# A minibinder against a STAS domain protein

The target is a STAS domain-containing protein from the Streptomycetaceae, a family of bacteria.

Target sequence: MAGLTVTRGSMPQGPVLFLDGEVDLYSVPALADALEDVVDLCPPGAPVTVDMAQVEFCDSSGLNALLQARARATRRSVAVHVARPSPQVARLLDVTATAELLLPPSPGAD

The site combines loops, which carry the acidic E22, D24, E56 and D59 and the aromatic Y26 and F57, with helical residues including S60, Q88, R91, L92, D94 and V95. A 71-residue minibinder faces it with helix 3, helix 4 and the loop between them.

Starting binder: SMSVKEKIEKVKEIAKEYGFEKEAEEAIKKFKEKGYSDTEILARLIFGEGLRNPKLDKEVVKRMIKVFFEN

Here is the predicted structure of the unmutated complex.
């Protein structure tokens, strides 16, 4: 069981969660709690960023947790975006067609 | 309906179709030695070994993901 470390930080545009480790059935509760807390404190219009550069494994339970947090945040006019997906996470988002929901829009896509 | 063990076997059959049966069997052995449940083994076969393998195209990985969610 590899576990997950969630570290809170901030950027000029809003709060950041830095994930390190694996996002799976066992670590999802910690991620979900951290997301809930950050989204609840975030003012409308500010994005929450989930930095996944140090996440080498994310399964369907992890994806579901991110999508649920995004749905909850949307009800409060808060965006939730994944930043720096690892190759495995990026492919998960591509194969499941969830990249458009969770990744920020690319520059010049107007 | 399909048990988790049956789903593991179906994912192994898909891996065999694309020449990766040996790799799948070695991964399963490793996961069992680490003490993972059958549900964790299935998830790691699909979202680990499957997603990480660039020789498995997107449609093959989608087939594996569909097995994961079959009832």
């Amino acid at each position: 069981m590899a576990g997950l470390t969630v570290t809170r930080g901030s950027m000029p545009q809003g709060p950041v969660l830095f994930l390190d480790g694996e996002v799976d059935l066992y670590s999802v509760p910690a991620l979900a709690d951290a997301l809930e807390d950050v989204v609840d404190l975030c003012p409308p219009g500010a994005p929450v960023t989930v930095d996944m550069a140090q996440v080498e494994f994310c399964d369907s339970s992890g994806l579901n947790a991110l999508l649920q947090a995004r749905a909850r945040a949307t009800r409060r006019s808060v965006a939730v975006h994944v930043a720096r997906p690892s190759p495995q996470v990026a492919r998960l988002l591509d194969v499941t067609a969830t990249a458009e929901l969770l990744l920020p829009p690319s520059p010049g896509a107007d | 309906s399909m048990s988790v063990k049956e789903k593991i076997e179906k994912v192994k059959e898909i891996a065999k179709e694309y020449g990766f049966e040996k790799e799948a069997e070695e991964a399963i052995k490793k996961f069992k030695e680490k003490g993972y449940s059958d549900t964790e083994i299935l998830a790691r076969l699909i979202f680990g070994e499957g997603l990480r393998n660039p020789k498995l195209d997107k449609e093959v990985v989608k087939r594996m993901i569909k097995v994961f969610f079959e009832n």

All structures and binding effects described here are computed predictions, not laboratory measurements. Each mutant is made from the best design so far and compared with it.

## Helix 4 and the preceding loop

The first mutant changes K to L at position 62, in helix 4, where the lysine rests against the target's V95. In this variant, the predicted bond with the target is stronger than in the starting design. Leucine keeps the V95 contact and probably suits that nonpolar neighbor better than a charged side chain does. L62 is carried forward.

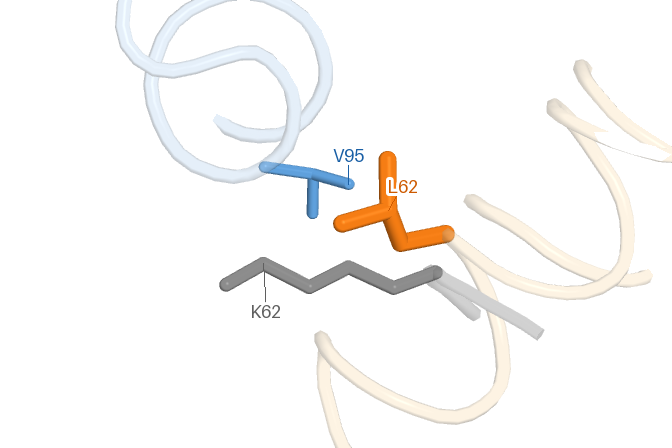
K to L at position 62 beside V95, with the old side chain in gray, the new one in orange and the target's residues in blue. The close-ups each come from a single predicted structure, whose polar contacts are dashed; the text follows the consensus of the predictions, so the two can differ.

In the loop, the binder's K55 has no lasting contact with the target. With a change of K to E at position 55 installed, the design is expected to be an inferior binder. Glutamate finds no regular partner either, so contacts do not explain the loss. Reversing the charge may be unfavorable near a site with so many acidic residues. K55 stays.

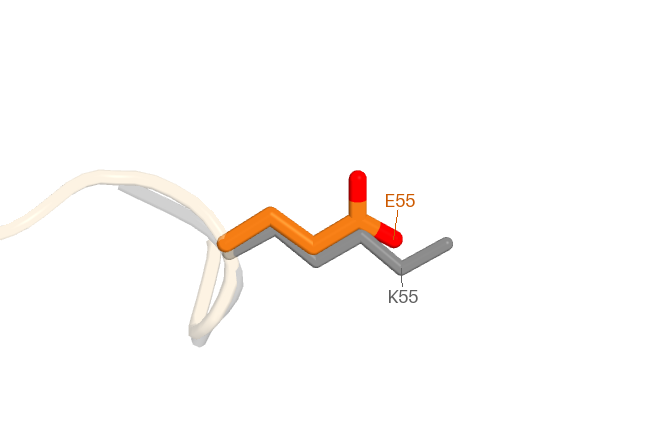
K to E at position 55, with no target residue close enough to be drawn.

## Around the end of helix 3

The next change is R to H at position 52, in helix 3. The arginine donates a hydrogen bond to the backbone of the target's E56 and lies against its Q88. Put simply, histidine is predicted to make the binder stick much less tightly. The mutant cannot be placed reliably on the target. Histidine is shorter and mostly uncharged, and may be unable to reach the E56 backbone. R52 is kept.

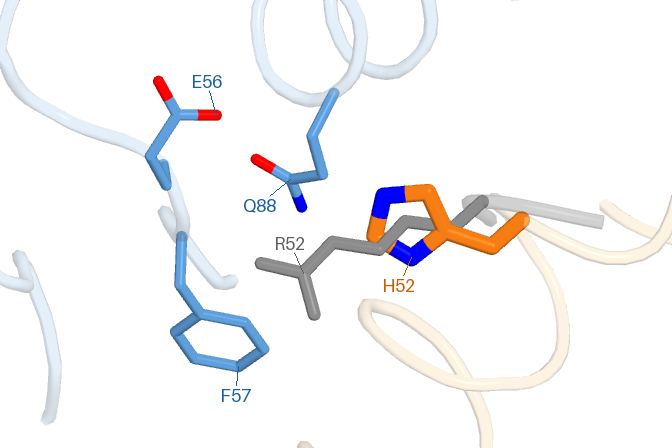
R to H at position 52, with the target's E56, F57 and Q88.

Its neighbor L51 nestles among the target's Q88, R91 and L92, and its backbone forms a hydrogen bond with R91. In the variant with L to W at position 51, predicted recognition of the target is far poorer. No dependable binding arrangement emerges. A space that accommodates leucine probably cannot take the broad, rigid indole ring, and leucine remains.

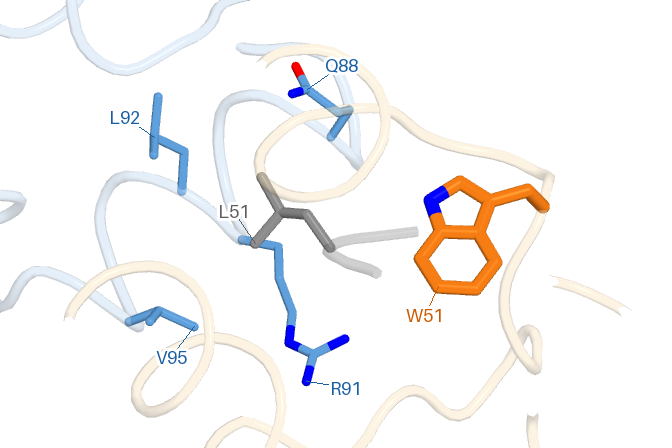
L to W at position 51, laid onto the earlier design's pose, with the target's Q88, R91, L92 and V95.

In helix 4, the binder's I65 only grazes the target's V95 and T96. Upon a change of I to S at position 65, the complex is expected to form far less readily. Its geometry becomes uncertain, which the loss of such faint contacts hardly explains. Isoleucine may support the binder's own helix packing in a way that small, polar serine cannot. I65 is retained.

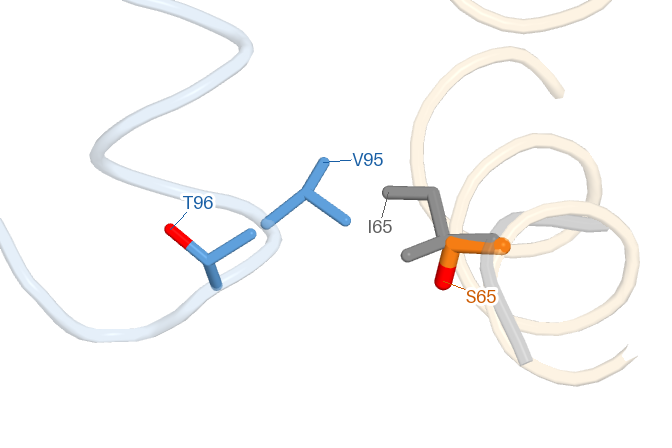
I to S at position 65, laid onto the earlier design's pose, with the target's V95 and T96.

The loop residue L56 hydrogen-bonds to the target's R91 through its backbone. In the variant with L to E at position 56, the modelled bond with the target is far weaker, and no trustworthy placement is found. Glutamate might seem a natural partner for arginine, but the existing contact uses the main chain. The leucine side chain may anchor the loop so that this backbone faces R91. It stays.

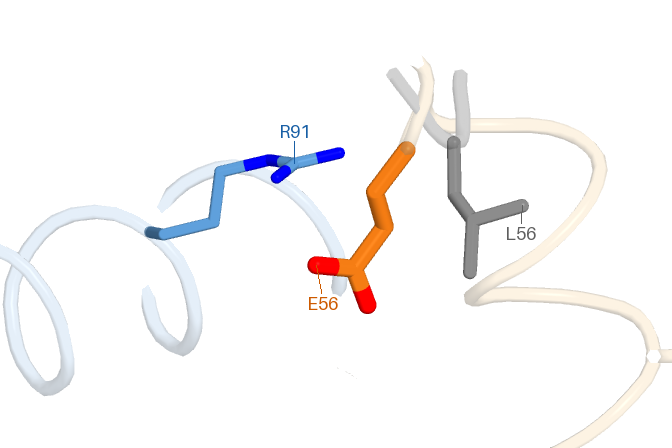
L to E at position 56, laid onto the earlier design's pose, with the target's R91.

## Facing the target's F57 and V95

The binder's F47, in helix 3, lies against the target's F57, D59, S60 and L92, with a backbone hydrogen bond to Q88. With F to Y at position 47 installed, the design is predicted to be a superior binder. Tyrosine preserves these contacts and adds a hydrogen bond to S60. Its hydroxyl plausibly suits the polar edge of this patch, although that bond does not persist in later models. Y47 joins L62 in the best design so far.

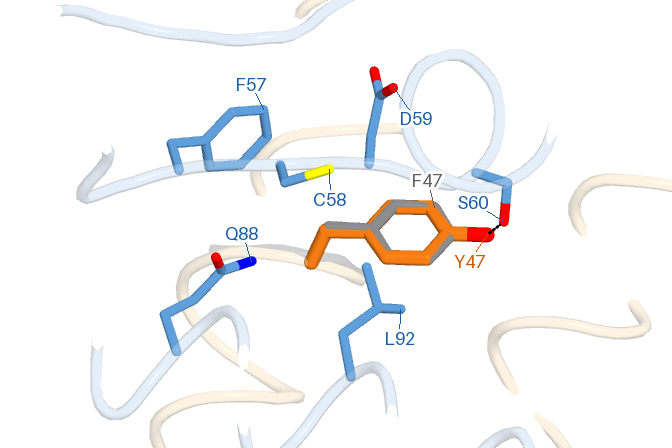
F to Y at position 47, with the target's F57, C58, D59, S60, Q88 and L92.

In this design, the binder's L62 only brushes the target's V95. Put simply, changing L to Y at position 62 is expected to make the binder stick much less tightly. Tyrosine does press against V95, but the binder shifts on the target. The large ring may gain its contact at the expense of the overall fit. Leucine, the most favorable of the residues tried here, is kept.

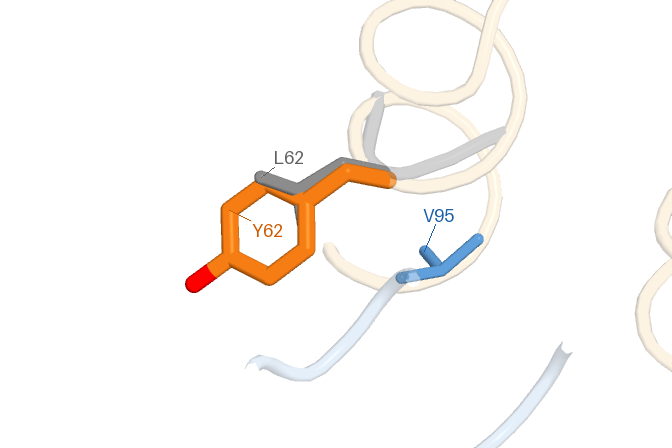
L to Y at position 62, with the target's V95.

R44, in helix 3, forms salt bridges with the target's E22 and D24 and rests on its F57. In the variant with R to T at position 44, computed recognition of the target is far poorer. The binder no longer has a well-defined position. Short, neutral threonine can neither reach nor balance the acidic pair, which likely accounts for the loss. R44 remains.

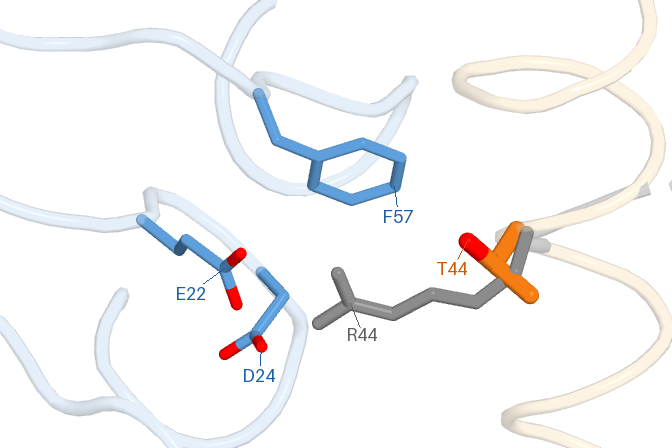
R to T at position 44, laid onto the earlier design's pose, with the target's E22, D24 and F57.

In helix 4, K58 makes a salt bridge with the target's D94 and leans on its V95. Upon a change of K to L at position 58, the complex is predicted to form much less readily. Leucine touches the target's R91, D94 and V95, and the binder's I65 settles against V95, but the salt bridge is gone. The added packing apparently cannot replace it, so K58 stays. The same substitution that helps at position 62 here removes a lysine with a charged partner.

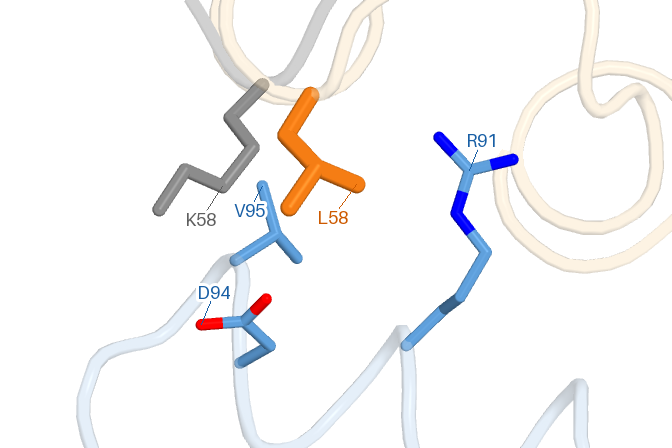
K to L at position 58, with the target's R91, D94 and V95.

## Near the target's R91

The loop residue P54 makes only glancing contact with the target's R91. In the variant with P to K at position 54, the predicted bond with the target is far weaker. The model cannot settle on a binding arrangement. Proline restricts the backbone and may hold the loop in shape, whereas lysine adds flexibility and a positive charge near R91. P54 is retained.

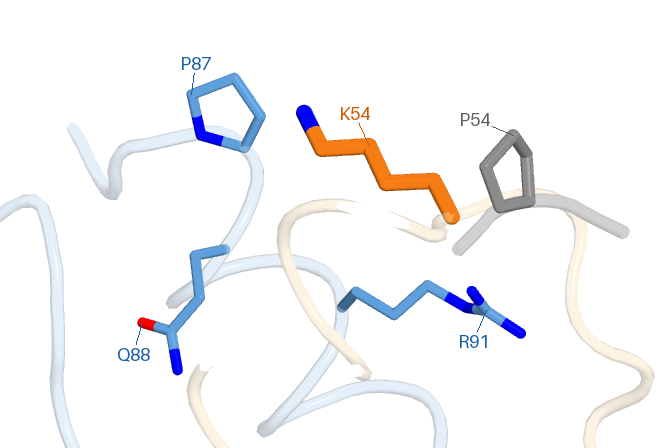
P to K at position 54, laid onto the earlier design's pose, with the target's P87, Q88 and R91.

Further along the loop, D57 also lies just at the edge of the target's R91. With D to Q at position 57 installed, the design is expected to be a far inferior binder. Its placement is unreliable, and direct contacts say little about why. Aspartate often caps the start of a helix and may do so for helix 4; its charge may also favor the approach of R91. D57 stays.

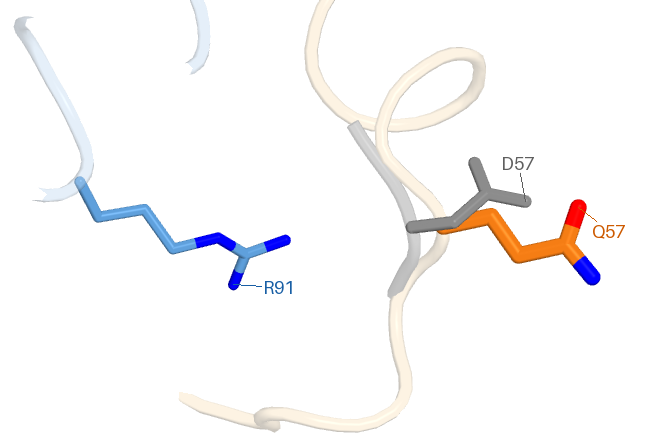
D to Q at position 57, laid onto the earlier design's pose, with the target's R91.

The binder's V61, in helix 4, sits against the target's V95. Put simply, changing V to T at position 61 is predicted to make the binder stick much less tightly. No convincing complex results. Threonine has nearly the shape of valine but replaces a methyl group with a hydroxyl, so the likely cost is polarity in a nonpolar contact. Valine is kept.

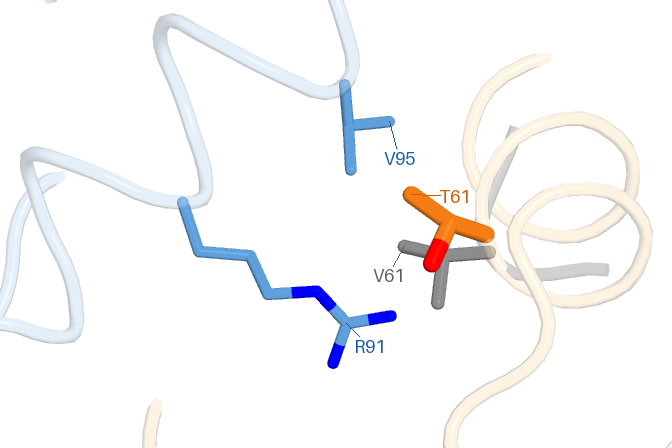
V to T at position 61, laid onto the earlier design's pose, with the target's R91 and V95.

Another mutant changes R to L at position 52, where arginine touches the target's Q88 and bonds to its E56 backbone. In this variant, modelled recognition of the target is far poorer. Leucine still meets Q88, but the hydrogen bond to E56 disappears, as does the one from the backbone of the binder's N53 to the target's R91. Together with the histidine mutant, this suggests that the position needs a long hydrogen-bond donor. R52 remains.

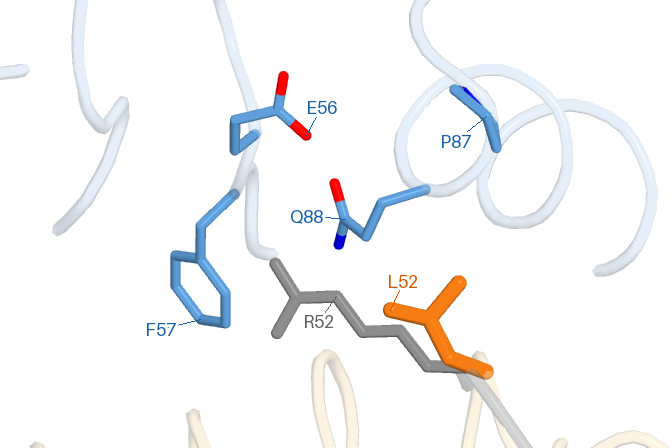
R to L at position 52, with the target's E56, F57, P87 and Q88.

## Along helices 3 and 4

E40, early in helix 3, lies against the target's Y26. Upon a change of E to A at position 40, the complex is predicted to form more readily. Alanine keeps the Y26 contact, and others appear nearby: the binder's Y36 meets the target's M1, its S37 makes a backbone hydrogen bond to Y26, and its A43 touches D59. A small, neutral side chain probably lets this end of the helix approach the acidic surface more closely. A40 is carried forward with Y47 and L62.

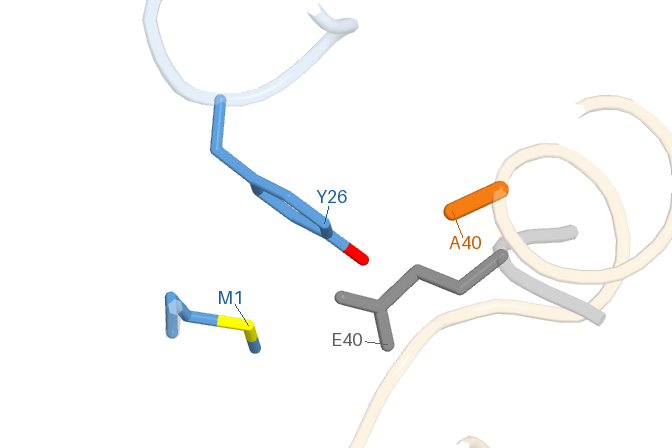
E to A at position 40, with the target's M1 and Y26.

The binder's L51 now contacts the target's Q88, R91, L92 and V95, and keeps its backbone bond to R91. In the variant with L to I at position 51, the computed bond with the target is much weaker. The binder moves, isoleucine holds no consistent contact, and Y36 loses the target's M1. Isoleucine has leucine's size but branches nearer the backbone. Taken with the tryptophan result, this points to a need for a particular shape, and L51 stays.

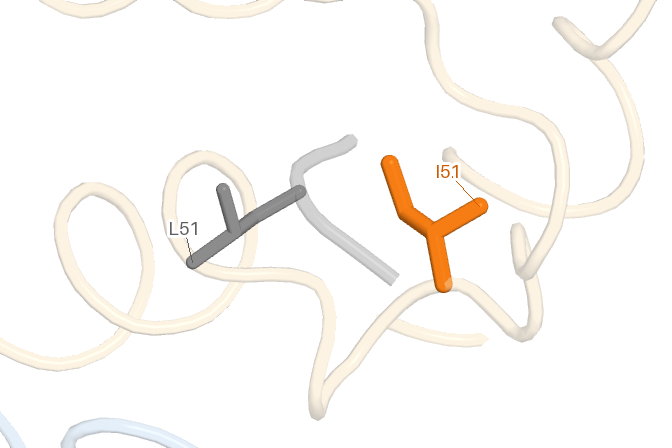
L to I at position 51, with the old binder laid onto the new pose and no target residue close enough to be drawn.

The next change is V to A at position 61, where valine meets the target's V95. With alanine installed, the design is expected to be a far inferior binder. Its position on the target is uncertain. Alanine is nonpolar but probably too small to fill the space beside V95, so valine is retained.

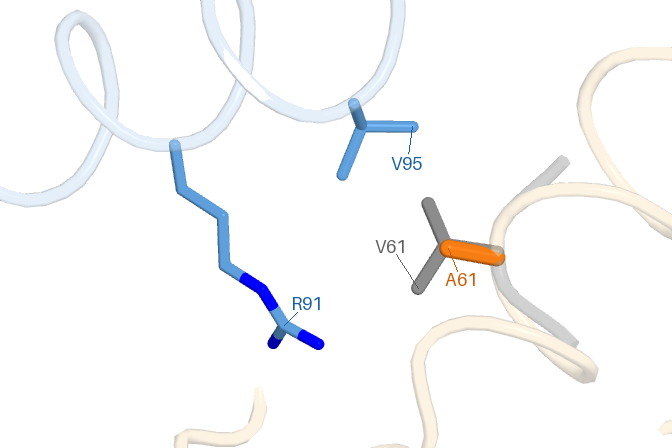
V to A at position 61, laid onto the earlier design's pose, with the target's R91 and V95.

The same contact with the target's V95 is altered by V to W at position 61. Put simply, this change is predicted to make the binder stick far less tightly. Again no reliable complex emerges, this time probably through crowding. Polar, smaller and larger replacements all fare badly, suggesting a snug nonpolar space that suits valine. V61 stays.

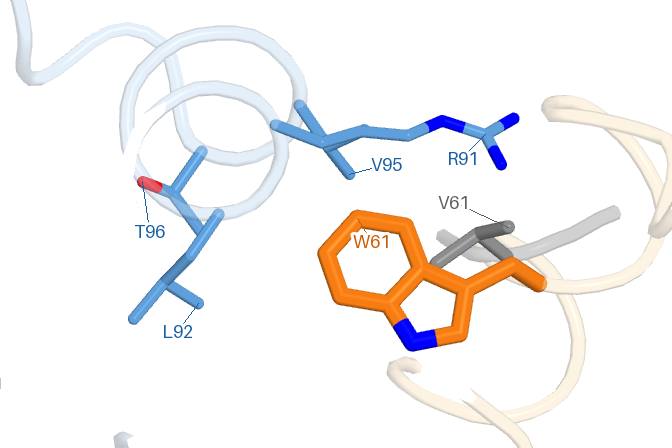
V to W at position 61, laid onto the earlier design's pose, with the target's R91, L92, V95 and T96.

The binder's Y47 covers the target's F57, D59, S60 and L92 and bonds to Q88 through its backbone. In the variant with Y to S at position 47, predicted recognition of the target is far poorer. The binding arrangement is no longer well defined. Serine offers a hydroxyl without the ring that phenylalanine and tyrosine share, so aromatic packing appears to be the main requirement. Y47 is kept.

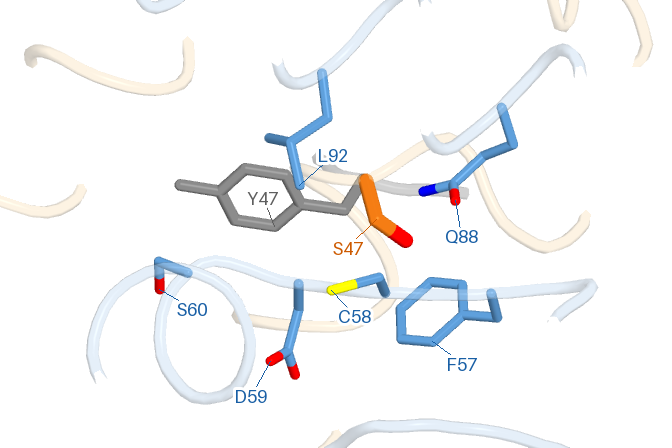
Y to S at position 47, laid onto the earlier design's pose, with the target's F57, C58, D59, S60, Q88 and L92.

## The whole interface

The best design overall combines K to L at position 62, F to Y at position 47 and E to A at position 40. It is predicted to bind far better than the starting design, and its interface is modelled with confidence.

Final binder: SMSVKEKIEKVKEIAKEYGFEKEAEEAIKKFKEKGYSDTAILARLIYGEGLRNPKLDKEVVLRMIKVFFEN

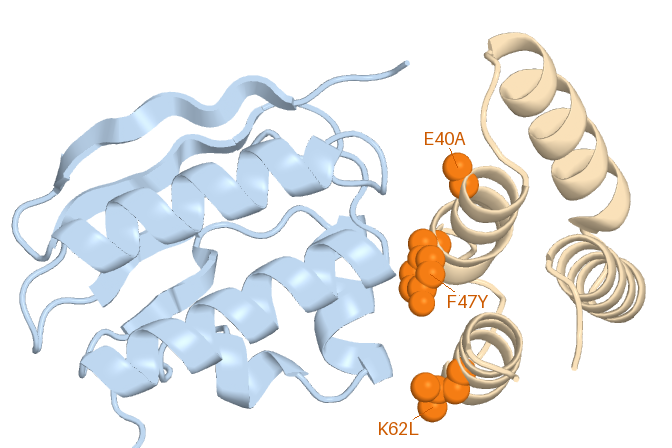
The final complex, with the target in pale blue, the binder in pale orange and the side chains that differ from the start as orange spheres.

The predictions favor a binder with closely fitted packing flanked by positive side chains. Binder position 47 needs an aromatic ring, preferably tyrosine, over the target's F57, D59, S60 and L92. Leucine at 51 fits among the target's Q88, R91, L92 and V95, while valine at 61 and leucine at 62 meet V95. The binder's R44 pairs with the target's E22 and D24, its K58 with D94, and its R52 with the E56 backbone. Beside the target's Y26, small, neutral alanine is preferred to glutamate at position 40.

The predictions also favor preserving the binder's P54, L56, D57 and I65, which probably maintain its shape, including the loop that presents its backbone to the target's R91. They argue against a negative charge at 55 or 56, large rings at 51, 61 or 62, and trading a salt bridge for extra packing. Even close substitutes, such as isoleucine at 51 or threonine at 61, are best avoided.